The binder covered a patch of helix and loop on a transcriptional regulator from Rhodopseudomonas, where nonpolar and aromatic side chains lay among small polar residues, lysines and arginines. The starting design, an 80-residue minibinder, met this surface mainly with its first and third helices and the loop after the third. All structures and binding effects described here were inferred by computation, and none was observed experimentally.

Target sequence: MSRPGDDYLVKARAAWGNELPDWIEELAKEANRITARSLAKRLGYSNAVISFVLGRKYKGDMKRVEEIVRGALLGSTVICPIVGEIGRDQCLEHQKLGNTGASAIRAAIARECSSGRCQHSRLKPKE

Starting binder: PSVEEVVDAFQTFFVRVYERNRRAGSLSPEDVEELRAILRPARDPEARAAIRTLLRDIREDDNPASQLIYRIADEVLSAQ

Structure prediction before any mutation:
């Protein structure tokens, strides 16, 4: 859960108003979900840059940030045989989690990721 | 300089220098002088508070260049 006052979707809506782009909205949602720090690391930006972008205060190349965000969050999806279209980073997280025993769907995902049939998996097939 | 001018200069400096130096982990003497020159005129309490707010986000980075920028800025603002 984010720190108090760190609801990035609220921040982005306040800063961008009616001009809120879809890629900023998605960036804010993901920052809320995994933290801005984790998201910044995945995108190759500093936490400060992500924060500036979300607050409409970024003084650098905004088009470049948009391209990276669209590629990472909006254009880099895979079709998971179990759960359908998901972001590539969600696919990687599923592979990392494995079968936690939390649910039947979790078990099905883990089985598919380790099967050797899924072209998106980087895991070695289990016997 | 106005609060807005100081904030804009600092953000522009941070983005430019961060993108150039993120692998190096250090700032050139010219970069340090530029950072001090941006912040030295910021004597207005409102401008100083605005910069401190930006430093909170920068402090959260585990990037060596960002950490050095934070330390130098904190030093300059504390010395005033």
């Amino acid at each position: 859960m984010s720190r108090p006052g760190d609801d990035y979707l609220v921040k982005a809506r306040a800063a961008w108003g009616n001009e809120l782009p879809d890629w900023i909205e998605e960036l804010a949602k993901e920052a809320n979900r995994i933290t801005a720090r984790s998201l910044a690391k995945r995108l190759g930006y500093s936490n400060a840059v992500i924060s500036f972008v979300l607050g409409r205060k970024y003084k650098g190349d905004m088009k470049r940030v948009e391209e990276i965000v669209r590629g990472a969050l909006l254009g880099s999806t895979v079709i998971c045989p179990i759960v359908g279209e998901i972001g590539r980073d969600q696919c990687l997280e599923h592979q990392k989690l494995g079968n936690t025993g939390a649910s039947a769907i979790r078990a099905a995902i883990a089985r598919e990721c380790s099967s050797g049939r899924c072209q998106h998996s980087r895991l070695k097939p289990k016997e | 300089p106005s609060v807005e001018e100081v904030v804009d200069a600092f953000q522009t400096f941070f983005v430019r220098v961060y993108e150039r130096n993120r692998r190096a982990g250090s700032l050139s003497p010219e970069d340090v002088e530029e950072l001090r020159a941006i912040l030295r005129p910021a004597r207005d309490p409102e401008a100083r508070a605005a910069i401190r707010t930006l430093l909170r986000d920068i402090r959260e980075d585990d990037n060596p260049a960002s950490q050095l920028i934070y330390r130098i800025a904190d030093e300059v603002l504390s010395a005033q």

Mutations refer to the binder. Each trial was compared with the parent, the best design up to that point.

## Trial 1: D8->N

Binder D8, in helix 1, lay against target K59 and formed a salt bridge with it. When the binder carried D8->N, its predicted affinity held about steady, and the parent was kept. The neutral asparagine only grazed K59, suggesting that this salt bridge contributed little.

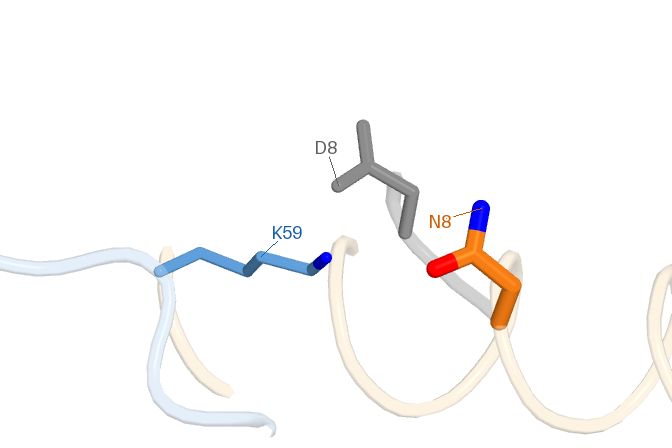
D8->N beside target K59, with the old side chain in gray, the new one in orange and target residues in blue. The close-ups each come from a single predicted structure, whose polar contacts are dashed; the description keeps to bonds found in a majority of the models.

## Trial 2: D57->G and E60->M

In helix 3, binder D57 rested on target A48 and S51 and hydrogen-bonded to S51 and, through its backbone, to N47. Binder E60 brushed target R37 and N47. For the double variant, predicted binding was worse, and the parent stood. It could not be placed reliably on the target. Glycine may have loosened the helix, or the loss of acidic groups may have mattered, but the mutations were not separated.

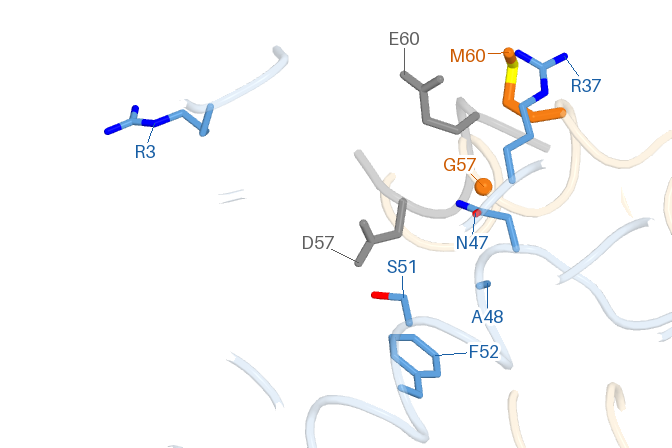
D57->G and E60->M with target R37, N47, A48, S51 and F52.

## Trial 3: I58->P and D61->N

Binder I58, in helix 3, made slight contact with target A48. D61, in the following loop, lay against target S46 and N47 and hydrogen-bonded to the backbone of N47 and A48. With I58->P and D61->N, the binder was expected to bind less avidly, and both were discarded. Its position on the target became uncertain. Proline could have distorted the helix, while asparagine may have accepted the backbone hydrogen bonds less well than aspartate.

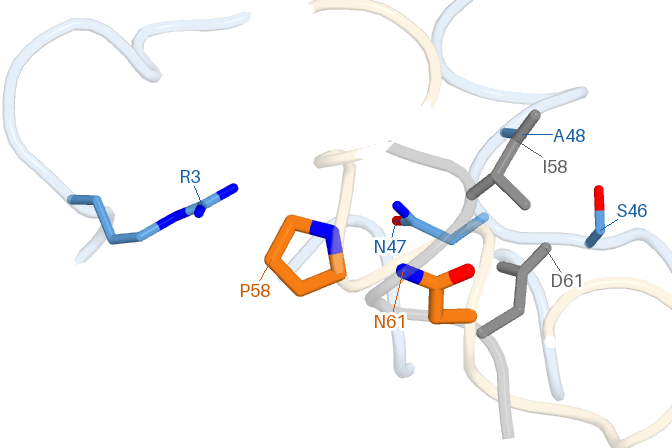
I58->P and D61->N, laid onto the parent's pose, near target S46, N47 and A48.

## Trial 4: T12->D and S66->T

Binder T12, in helix 1, lightly touched target K59, as S66, in helix 4, did target S46. The modelled interaction was essentially undisturbed by T12->D and S66->T, and the parent remained. The variant had no dependable binding geometry, so whether the aspartate reached K59 was unknown.

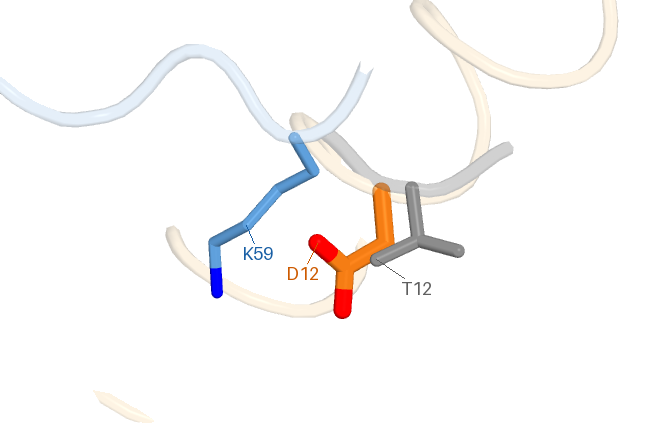
T12->D near target K59.

## Trial 5: D57->Y

Binder D57 supplied helix 3 with hydrogen bonds to target N47 and S51 and contacts with A48 and S51. Predicted binding with D57->Y held, and the parent was retained. Tyrosine lay against N47 and A48 without those hydrogen bonds. Binder D61 lost its packing with N47, and binder R22 came near the like-charged target R64. The aspartate thus appeared replaceable, perhaps because the ring's packing compensated.

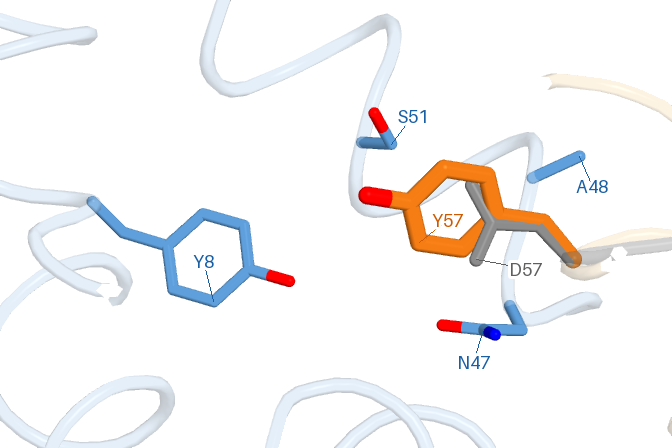
D57->Y, with the old binder laid onto the new pose, near target N47, A48 and S51.

## Trial 6: I58->M

Binder I58 only just reached target A48 from helix 3. The I58->M change seemed to do little for computed binding and was not adopted. Methionine sat more fully against A48, and binder V15 and D57 added packing with target K59 and N47, respectively. Closer contact alone was evidently not enough.

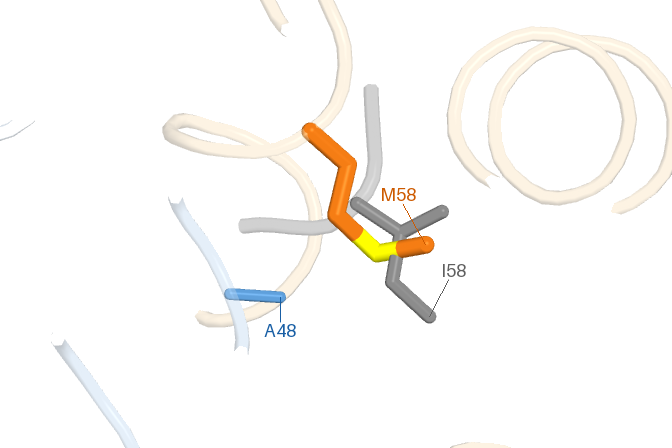
I58->M beside target A48.

## Trial 7: L54->I

Binder L54, in helix 3, rested against the ring of target F52. When the binder carried L54->I, its predicted affinity rose, and this variant became the parent. Isoleucine contacted the same residue, so the contacts did not explain the gain. Its branching nearer the backbone may have fitted the ring better.

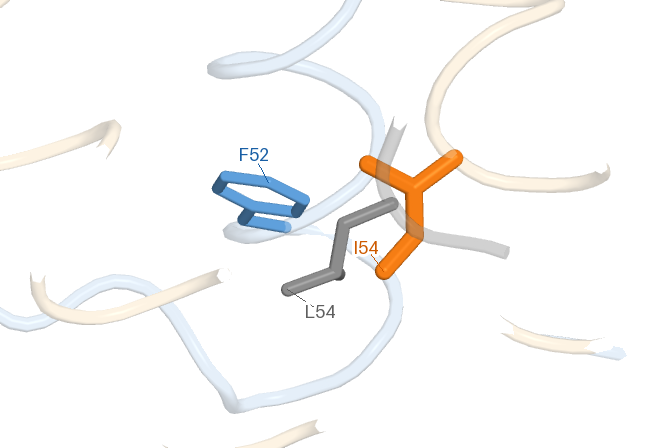
L54->I against target F52.

## Trial 8: E60->I

In the new parent, binder E60 lay against target R37 and N47, engaging R37 through a salt bridge and a hydrogen bond from the binder backbone. For the E60->I variant, predicted binding was far worse, and the mutation was rejected. No reliable bound arrangement emerged. A nonpolar side chain probably suited this charged, polar edge poorly, a reading consistent with the earlier variant containing E60->M.

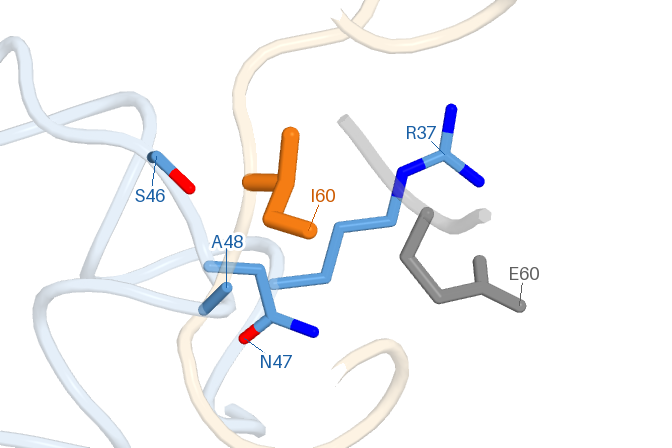
E60->I, laid onto the parent's pose, near target R37, S46, N47 and A48.

## Trial 9: Q11->G and I58->D

Binder Q11, in helix 1, lay against target F52 and K57, while I58 skimmed target A48. With Q11->G and I58->D, the binder was expected to bind much less avidly, and the parent stood. The complex could not be modelled with confidence. Glycine removed a contacting side chain and aspartate put charge at a nonpolar position, so either or both could have been responsible.

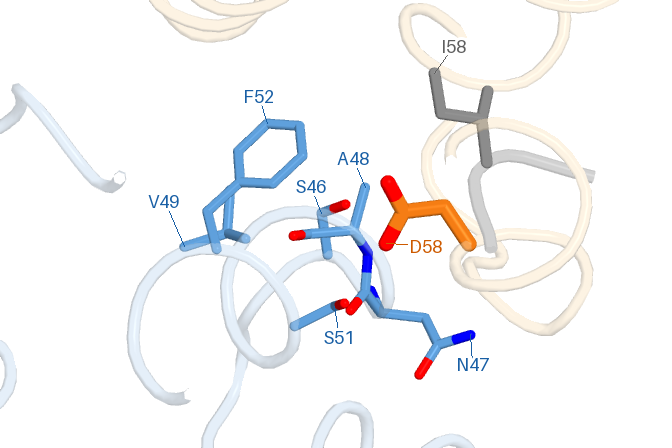
I58->D, laid onto the parent's pose, near target S46, N47, A48, V49, S51 and F52.

## Trial 10: S78->R

Binder S78, near the end of helix 4, had no persistent contact with the target. S78->R left the computed interaction much as it was and was not kept. Arginine also stayed clear of the target, which probably explained the tolerance, although binder Y18 gained contact with target Y45.

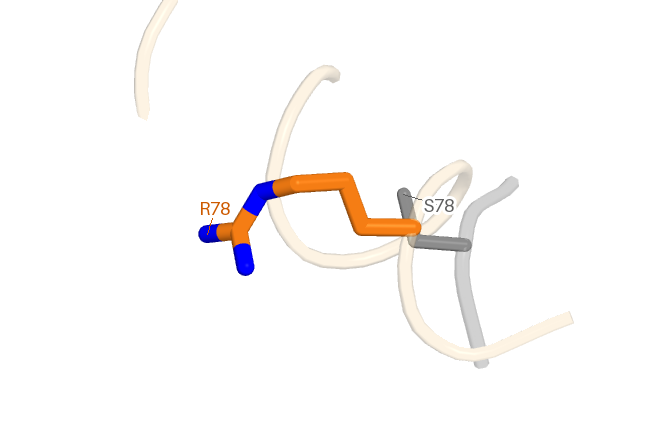
S78->R, with no target residue close enough to be drawn.

## Trial 11: D8->W and Y18->V

In helix 1, binder D8 paired with target K59, and Y18 lay against target S46 and V49 while hydrogen-bonding to the S46 backbone. Predicted binding with D8->W and Y18->V worsened, and neither was kept. The variant's placement was uncertain. Because D8->N had been tolerated, loss of the large ring at position 18 was a plausible cause, though a bulky tryptophan at position 8 could also have interfered.

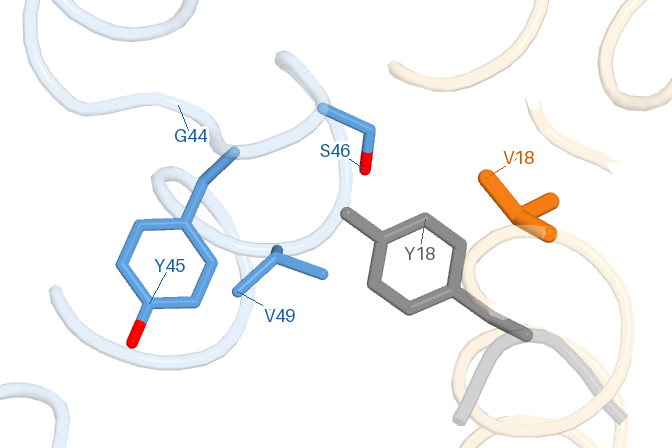
Y18->V near target G44, Y45, S46 and V49.

## Trial 12: Q11->E and V15->T

On the same face of helix 1, binder Q11 contacted target F52 and K57, and V15 contacted target F52 and Y58. The combined Q11->E and V15->T change seemed to help modelled binding, and both mutations entered the parent.

Glutamate kept the glutamine's packing and added a salt bridge to K57, while threonine lay against Y58 and K59. Binder T12 gained a hydrogen bond to target K59, and binder Y18 and E19 gained contact with target Y45 and G60, respectively. The backbone of binder D57 lost its bond to target N47. Acidic and polar groups plausibly suited this lysine-bearing loop, but neither mutation could be credited alone.

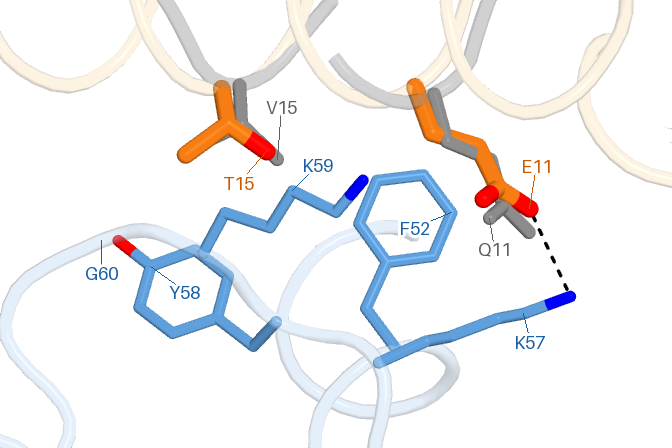
Q11->E and V15->T with target F52, K57, Y58, K59 and G60.

## Trial 13: Y18->W

Binder Y18 covered target Y45, S46 and V49 and hydrogen-bonded to the S46 backbone. When the binder carried Y18->W, its predicted affinity rose, and the mutation was carried forward. Tryptophan covered the same residues without the hydrogen bond. A broad aromatic surface therefore seemed more valuable here than the hydroxyl, in keeping with the decline of the variant containing Y18->V.

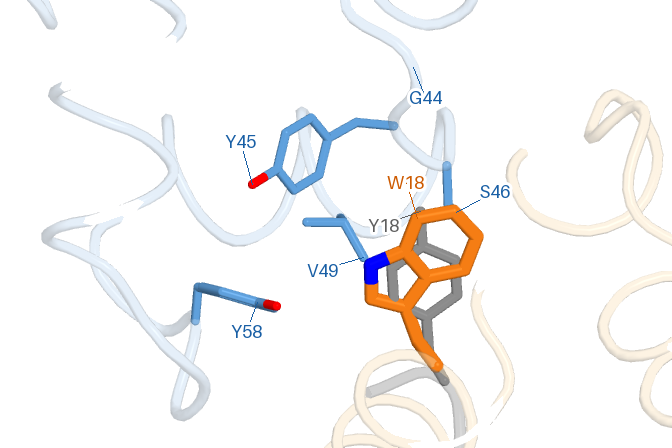
Y18->W with target G44, Y45, S46, V49 and Y58.

## Trial 14: F14->V

Binder F14, in helix 1, spanned target S46, A48 and F52. For the F14->V variant, computed binding was far worse, and phenylalanine was retained. Valine reached only F52. Binder D61 gained packing with target N47, but the binder's T12 hydrogen bond to target K59 and its E19 contact with target G60 disappeared. The shorter side chain probably left the middle of the interface underfilled.

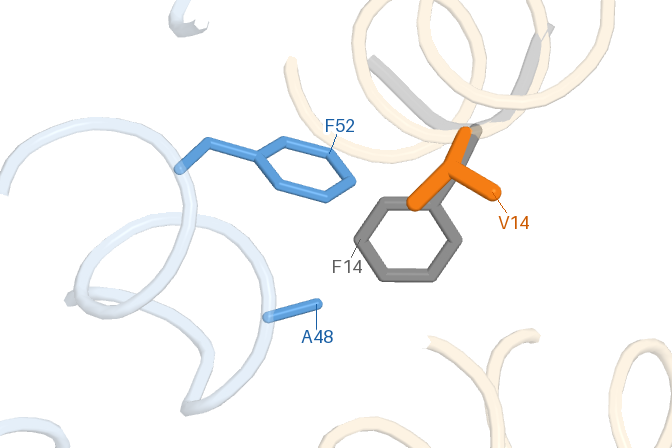
F14->V, with the old binder laid onto the new pose, near target A48 and F52.

## Trial 15: R23->G and S66->D

Neither binder R23, in the loop after helix 1, nor S66, in helix 4, touched the target consistently. With R23->G and S66->D, the binder was expected to bind more avidly, and the variant became the parent.

Aspartate hydrogen-bonded to target S46, whereas glycine remained out of contact. Binder W18 reached target Y58, binder R22 bonded to the target G44 backbone, and the binder E60 backbone bonded to target R37. E60 lost its packing with R37, and binder D57 lost packing and a hydrogen bond with target N47. The new S46 bond, a more flexible loop, or reduced positive charge facing a basic surface could each have contributed.

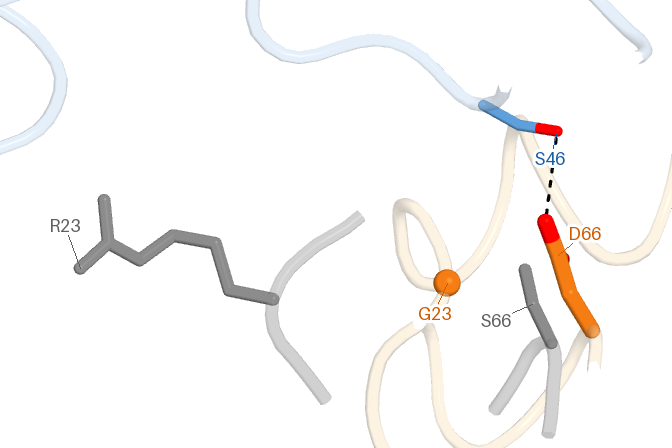
R23->G and S66->D, with target S46.

## Trial 16: F14->Q

In this parent, binder F14 lay against target A48 and F52. The modelled interaction was severely undermined by F14->Q, which was rejected. Glutamine contacted only F52. Binder D61 gained contacts with target S46 and A48, but binder W18, E19 and R22 lost contacts with target Y58, D61 and Y45, respectively. As both valine and glutamine gave up A48, the site appeared to need phenylalanine's combination of reach and nonpolar surface.

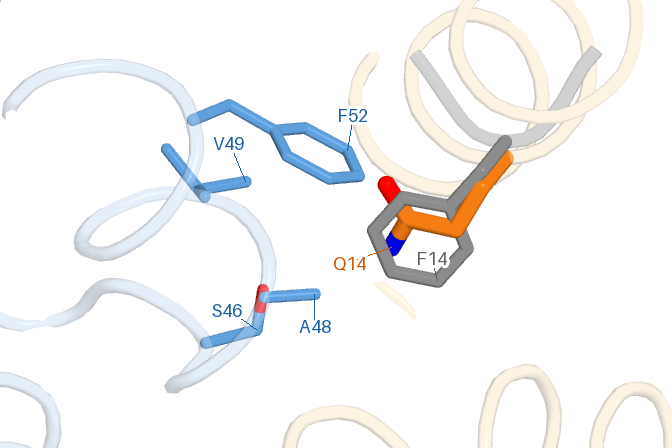
F14->Q near target S46, A48, V49 and F52.

## Trial 17: E33->A

Binder E33, in helix 2, made no lasting contact with the target. Predicted binding with E33->A held, and the parent was unchanged. Alanine likewise lay outside the interface, where this charge seemed dispensable.

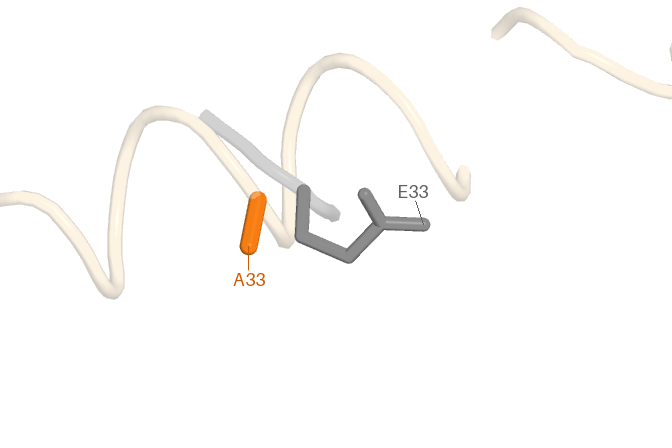
E33->A, with no target residue near enough to be shown.

## Trial 18: R56->A and V76->T

Binder R56, in helix 3, and V76, in helix 4, both lacked regular target contacts. The R56->A and V76->T change seemed to make little difference to computed binding and was not adopted. Neither replacement engaged the target, the likely reason for the tolerance.

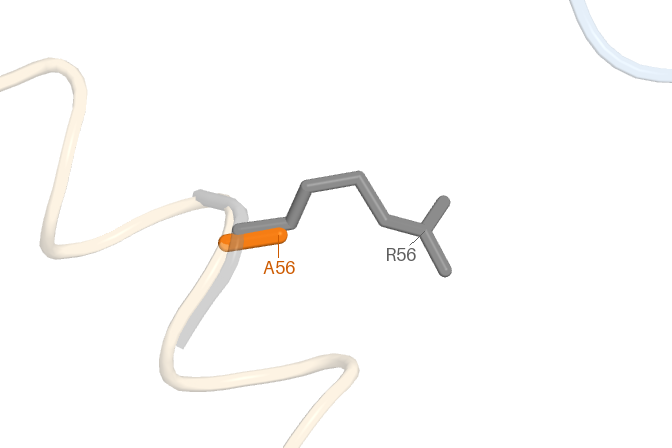
R56->A, with no target residue within drawing range.

## The final design and the target's preferences

The best design was the variant from trial 15, carrying Q11->E, V15->T, Y18->W, R23->G, L54->I and S66->D. It was predicted to bind far better than the starting design, with a confidently modelled interface.

Final binder: PSVEEVVDAFETFFTRVWERNRGAGSLSPEDVEELRAILRPARDPEARAAIRTILRDIREDDNPADQLIYRIADEVLSAQ

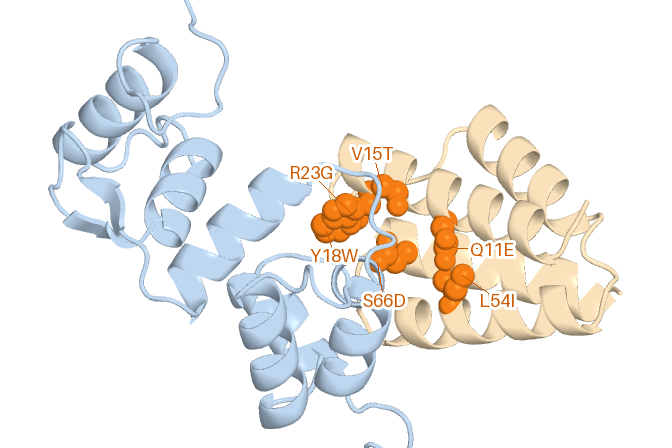
The final complex, with the target in pale blue, the binder in pale orange and side chains that differ from the start as orange spheres.

The predictions favored a nonpolar center built from binder F14 over target A48 and F52, binder W18 across target Y45, S46, V49 and Y58, and binder I54 against target F52. Around it they favored acidic and polar side chains: binder E11 and T15 along the target's K57 to K59 loop, binder E60 near target R37 and N47, and binder D61 and D66 at target S46 and N47. Support for E11, T15, D61 and D66, and for the loop glycine at position 23, came from paired mutations.

The clearest changes to avoid were a smaller or polar side chain at binder position 14 and a nonpolar one at position 60. Variants with glycine or proline in the contacting helices, aspartate at position 58 or valine at position 18 were also disfavored, although those mutations were never isolated. The binder's D8 salt bridge and D57 hydrogen bonds appeared replaceable, and the helical positions tested outside the interface made little difference to predicted binding.